Student: The starting design is an 87-residue minibinder: MLTKKEKEFADYILSKVLFLGEEDDDEEIVESIDEEKLLKDVLKAKSPEEIYDVLKKYFPDLKNKDLFIAMLIEASNYKKFQNFFNN

Its target is an SMI1/KNR4 family protein from Stutzerimonas nitrititolerans: MNNWKYAKNNVTEVEIKEVESLSGFLLSDELKKVLIELNNGRPKNNLFDTKKAKGRVFEKLLSINKEDSENIFKTNESLSNQLPENMLALAADPFGNYICINKDQQAFLWLHETSELEATGKTMTGLIDSLYS

How does the binder sit?

Tutor: In binder helix 1, D11 rests against target S69, S15 hydrogen-bonds to target R42 and E70, K16 forms a salt bridge with target E59, and F19 lies against target V57, E59 and P94. Binder L18, the following loop and helix 2 gather around target Y6. In binder helix 5, M71, E74 and Y78 cover target P94, F95, G96 and H112. All structures and outcomes here are computed, with no experiment to confirm them.

Student: With that as the baseline, would M71→Y help or hurt the interaction?

Tutor: Hurt, the prediction says. Binder M71 leans on target P94, and with tyrosine the binder can't be placed reliably. A rigid ring may fit less easily than flexible methionine, so M71 stays.

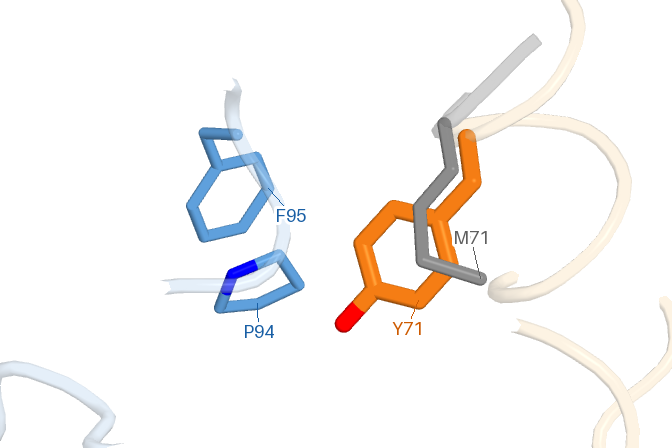
Binder edit M71→Y beside target P94 and F95, with the old side chain gray, the new one orange and target residues blue. Here and below, any dashes link polar atoms that lie close in one sampled model; some don't hold up in repeat predictions, and the text doesn't count them.

Student: Say we engineer L18→I/E27→D/Y78→R into the binder. Gain, loss, or no real change?

Tutor: A predicted gain, and the new baseline. Binder I18 keeps the contact with target Y6 and adds target R42, while the shorter D27 gains a hydrogen bond to Y6. Binder R78 only grazes the target, losing tyrosine's hydrogen bonds to the backbone of target F95 and G96, and binder G21 loses its backbone bond to target K5. No single edit can take the credit.

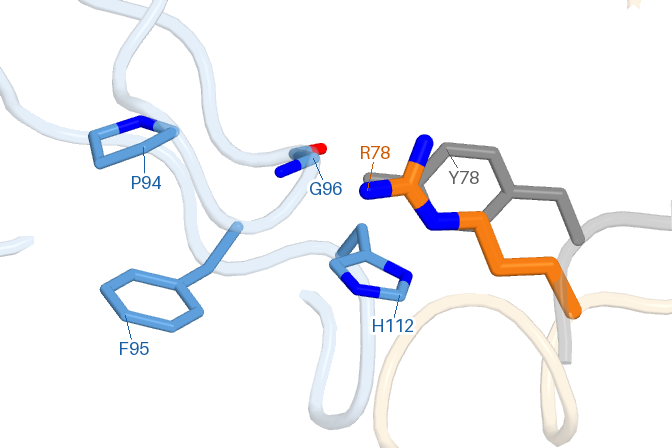
Y78→R beside target P94, F95, G96 and H112.

Student: Is binding preserved in the M71→I/E74→A/R78→F variant?

Tutor: No, it's predicted to fall sharply. Binder M71 covers target P94 and F95, and binder E74 meets F95 and hydrogen-bonds to target H112. With three helix 5 residues replaced, no trustworthy arrangement emerges, and the blame can't be divided.

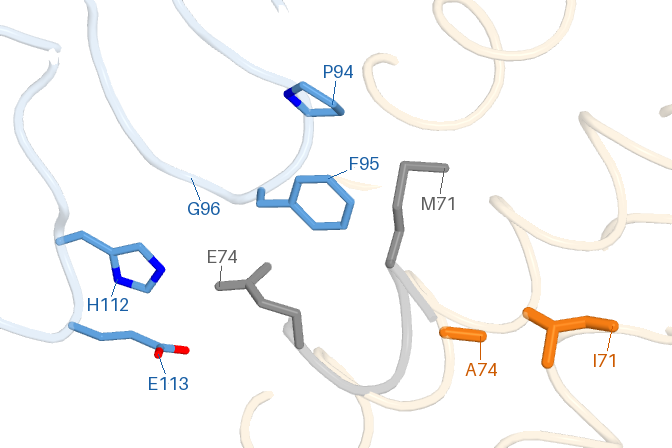
E74→A/M71→I laid onto the earlier pose, near target P94, F95 and H112.

Student: Is S15→L/E23→D/R78→F a weaker or stronger partner for the target?

Tutor: Much weaker, as modelled, with its placement uncertain. Leucine can't supply the side-chain hydrogen bond that binder S15 makes to target R42. That is one possible cause, though the edits at binder E23 and R78, both in faint contact, may contribute.

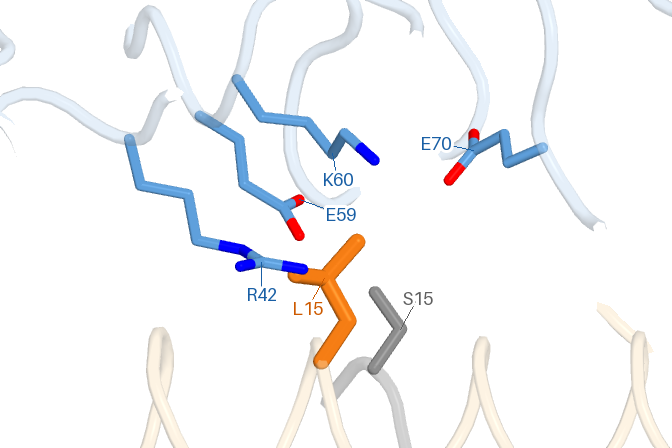
S15→L near target R42, E59 and E70.

Student: Would E74→I alone help or hurt?

Tutor: It's expected to hurt badly, leaving no dependable pose. Binder E74 sits near target E113, so removing its negative charge looks attractive. But it also lies against target F95 and bonds to H112, and a branched, nonpolar side chain probably can't do both jobs.

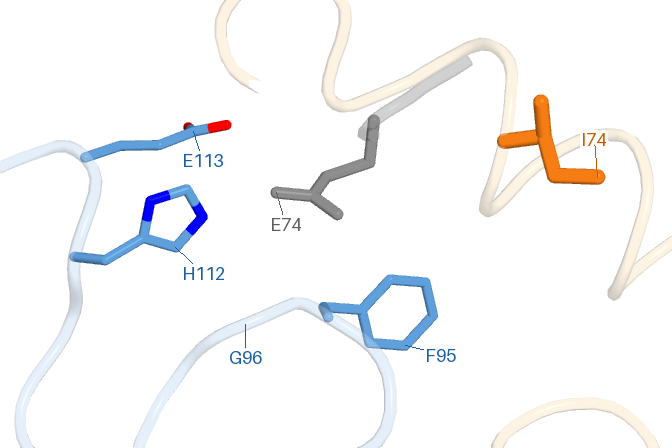
E74→I laid onto the earlier pose, near target F95, H112 and E113.

Student: Suppose the step is F19→P. Gain or loss?

Tutor: A large computed loss, with no clear docking position. The edit removes the ring that covers target V57, E59 and P94. Proline also lacks a backbone NH and may distort binder helix 1.

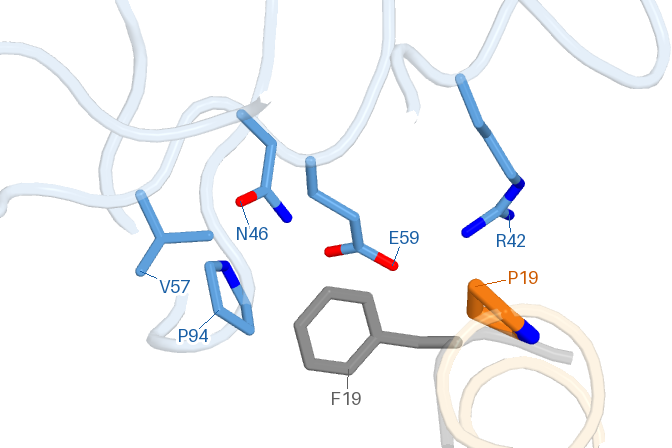
F19→P beside target V57, E59 and P94.

Student: Does binding survive S15→D/I18→V/R78→F?

Tutor: It's greatly reduced in the prediction. Aspartate might seem a good partner for target R42, which binder S15 and I18 both touch, but the complex is too uncertain to show any pairing. Valine also offers target Y6 less surface. R78→F appears in three losing combinations but in none alone, so its own effect is unknown.

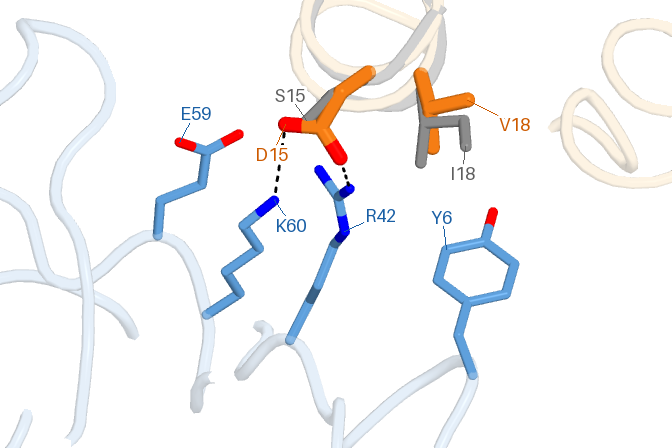
S15→D/I18→V near target Y6, R42 and E59.

Student: Does D11→S make a weaker or stronger partner?

Tutor: Far weaker, by prediction. In the baseline, binder D11 touches and hydrogen-bonds to target S69. Serine may be too short, or the lost charge may matter; without a reliable pose, either is a guess.

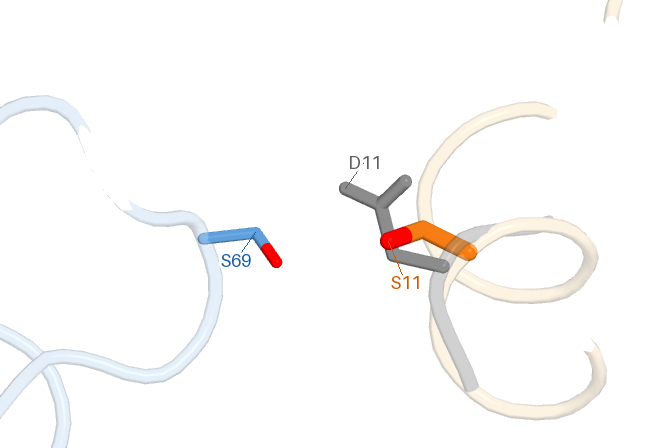
D11→S laid onto the earlier pose, beside target S69.

Student: Would K79→Y help or hurt?

Tutor: Help a great deal, as computed, and it joins the baseline. Binder K79, in helix 5, has no lasting contact, whereas tyrosine settles against target G96 and hydrogen-bonds to target Y98. Glycine leaves its backbone accessible, which plausibly suits a flat ring. Elsewhere, binder Y12 bonds to the backbone of target P94, binder K16 reaches that proline, and binder E74's bond to target H112 becomes a backbone one.

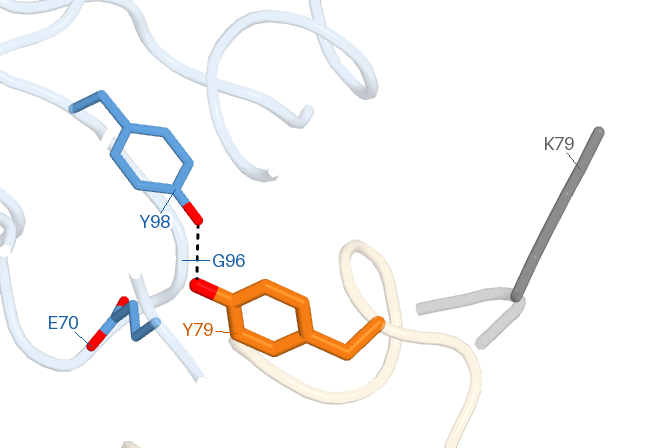
K79→Y near target G96 and Y98, with the old binder laid onto the new pose.

Student: Say we put R78→S into that baseline. Gain, loss, or little change?

Tutor: A heavy predicted loss. By now binder R78 hydrogen-bonds to the target's S78 and lies along target G96 and H112. A serine probably can't span that distance, and the variant finds no convincing position.

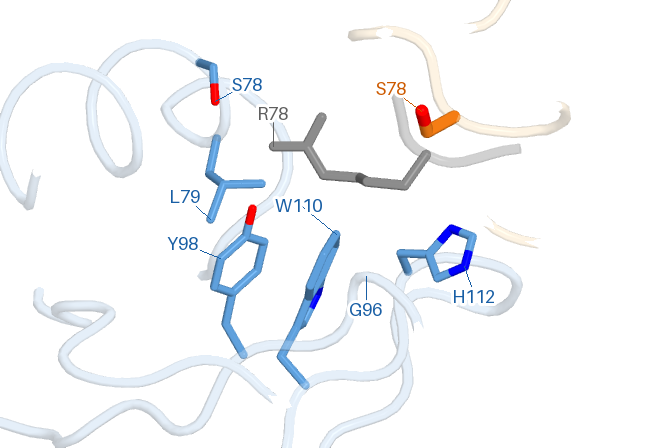
Binder R78→S near target S78, G96, W110 and H112.

Student: Is binding preserved with K16→Y?

Tutor: No, modelled binding drops steeply and the pose becomes doubtful. Binder K16 pairs with target E59 while touching P94. Tyrosine can't make that salt bridge, which suggests the positive charge matters.

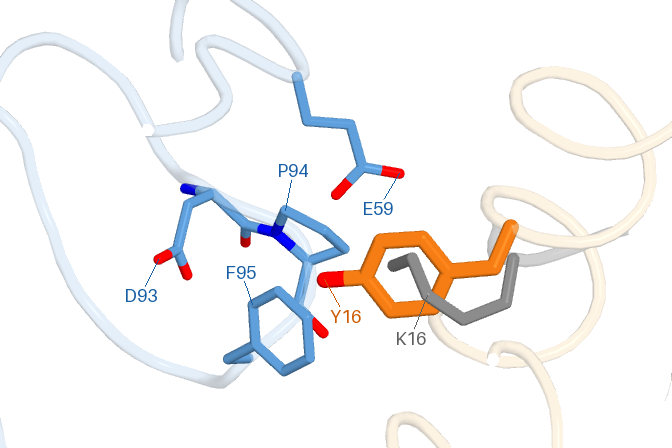
K16→Y laid onto the earlier pose, near target E59 and P94.

Student: Is the E22→S variant weaker or stronger?

Tutor: Much weaker, the prediction suggests. Binder E22 is a loop residue with no persistent contact, and serine merely brushes target K5. Binder D24 loses a salt bridge to K5, and binder Y12 and K16 let go of target P94, although binder E23 and L67 gain contacts. The effect may be indirect, since the residue's own contacts don't explain it.

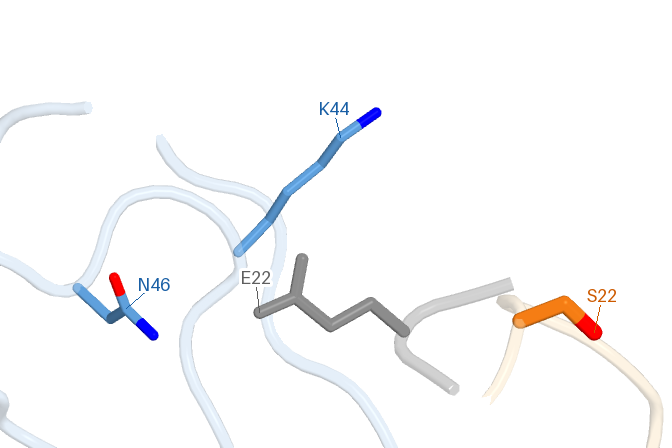
E22→S near target K44 and N46.

Student: Would M71→A help or hurt?

Tutor: Hurt severely, as modelled, with no credible placement. Alanine likely leaves a gap over target P94 and F95. Since tyrosine also loses here, the site seems to need a particular size and shape, which methionine supplies.

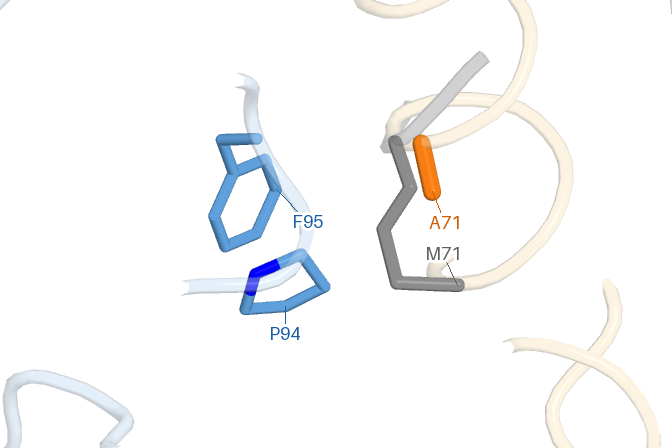
M71→A laid onto the earlier pose, beside target P94 and F95.

Student: And if we introduce D27→L, is that a gain or a loss?

Tutor: A computed gain, carried forward into the baseline. This helix 2 position gives up its hydrogen bond to target Y6 but stays against the residue. Leucine's nonpolar surface may suit the aromatic ring better than a carboxylate, which is costly to shield from water.

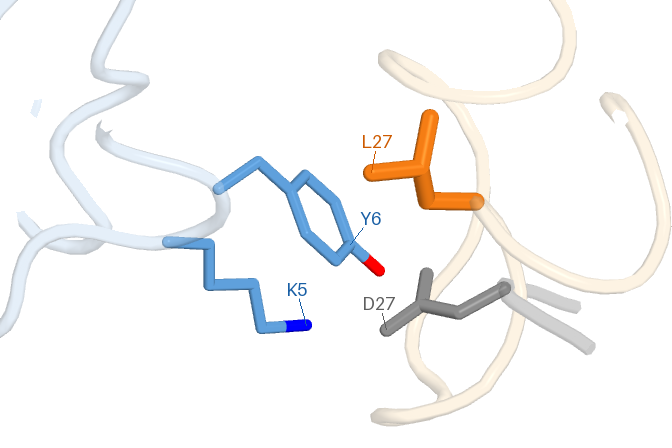
D27→L beside target K5 and Y6.

Student: Is binding preserved in D24→M/L27→V/A70→F?

Tutor: No, it's predicted to weaken. Binder M24 and F70 turn glancing contacts into fuller ones, M24 with target K5 and Y6, including a backbone hydrogen bond, and F70 with target F95. Binder V27 still meets target Y6. The contacts don't account for the loss, so more contact is no guarantee.

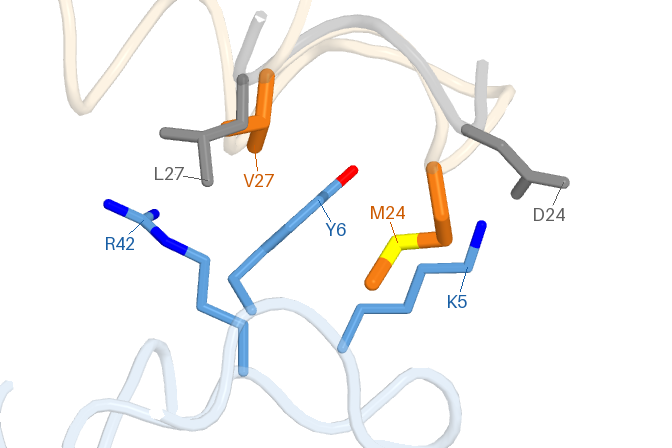
D24→M/L27→V near target K5, Y6 and R42.

Student: Is N77→H a weaker or stronger partner?

Tutor: Neither, as far as the prediction can tell, so the baseline keeps N77. Its hydrogen bond from helix 5 to target E113 gives way to a light touch on target H112 and E113, while binder L27 gains a backbone bond to target Y6. The lost bond may be dispensable or offset.

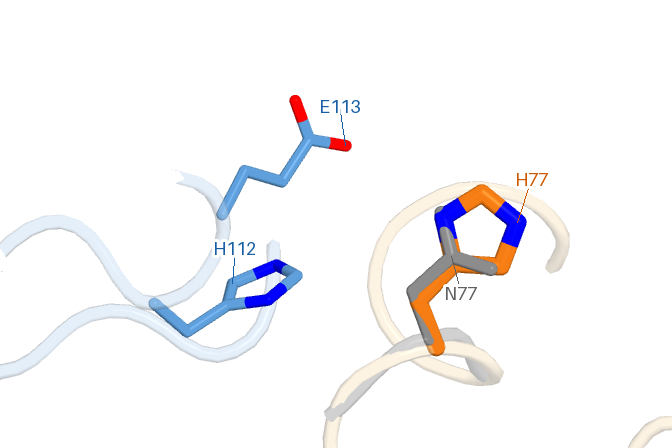
N77→H beside target H112 and E113.

Student: Would D11→E/R78→M/Y79→W help or hurt?

Tutor: That step is predicted to hurt a lot. Binder E11 bonds to target S69, but binder M78 loses arginine's contacts with target S78 and W110. Binder W79 meets target S78, L79 and Q82 instead of G96 and Y98. Among other shifts, binder K80 picks up target Y98, while binder K16 and A75 lose target P94 and F95 respectively. Helix 5 may sit less well, though no edit is isolated.

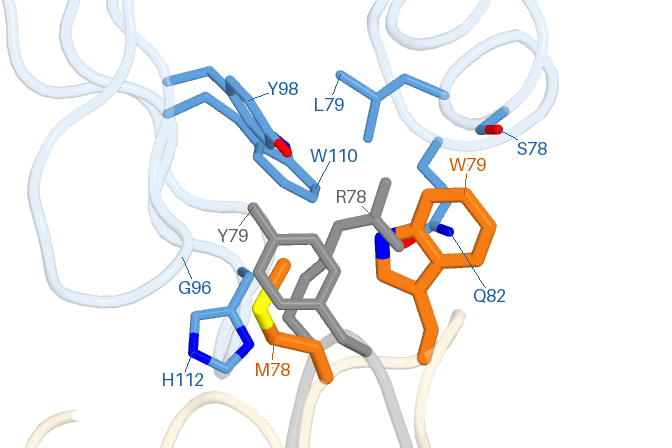
Binder R78→M/Y79→W near target S78, L79, Q82, G96, Y98 and W110.

Student: Which design comes out best overall?

Tutor: The one carrying L18→I/E27→L/Y78→R/K79→Y relative to the start. It is predicted to bind far better, with a confidently modelled interface: MLTKKEKEFADYILSKVIFLGEEDDDLEIVESIDEEKLLKDVLKAKSPEEIYDVLKKYFPDLKNKDLFIAMLIEASNRYKFQNFFNN

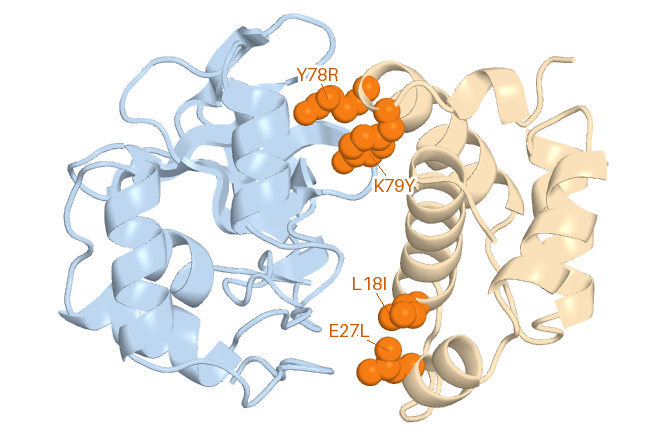
The final complex, with the target pale blue, the binder pale orange and side chains that differ from the start as orange spheres.

Student: So what does this target want from a binder?

Tutor: The predictions favor covering target P94, F95 and G96 with two helices. In binder helix 5, that means a flexible nonpolar M71, an E74 touching target F95 and H112, a long R78 reaching target S78 and W110, and a Y79 joining target G96 and Y98. In binder helix 1, they favor acidic D11, positive K16 opposite target E59 and aromatic F19. A small hydrogen-bonding S15 and nonpolar I18 beside target R42 also look useful, though only combined edits support them. Against target Y6, leucine is preferred to aspartate at binder position 27.

They disfavor shrinking binder positions 11, 71 or 78, tyrosine at 16 or 71, proline at 19 and isoleucine at 74. They also warn against treating binder E22 as free to change just because it makes no steady contact.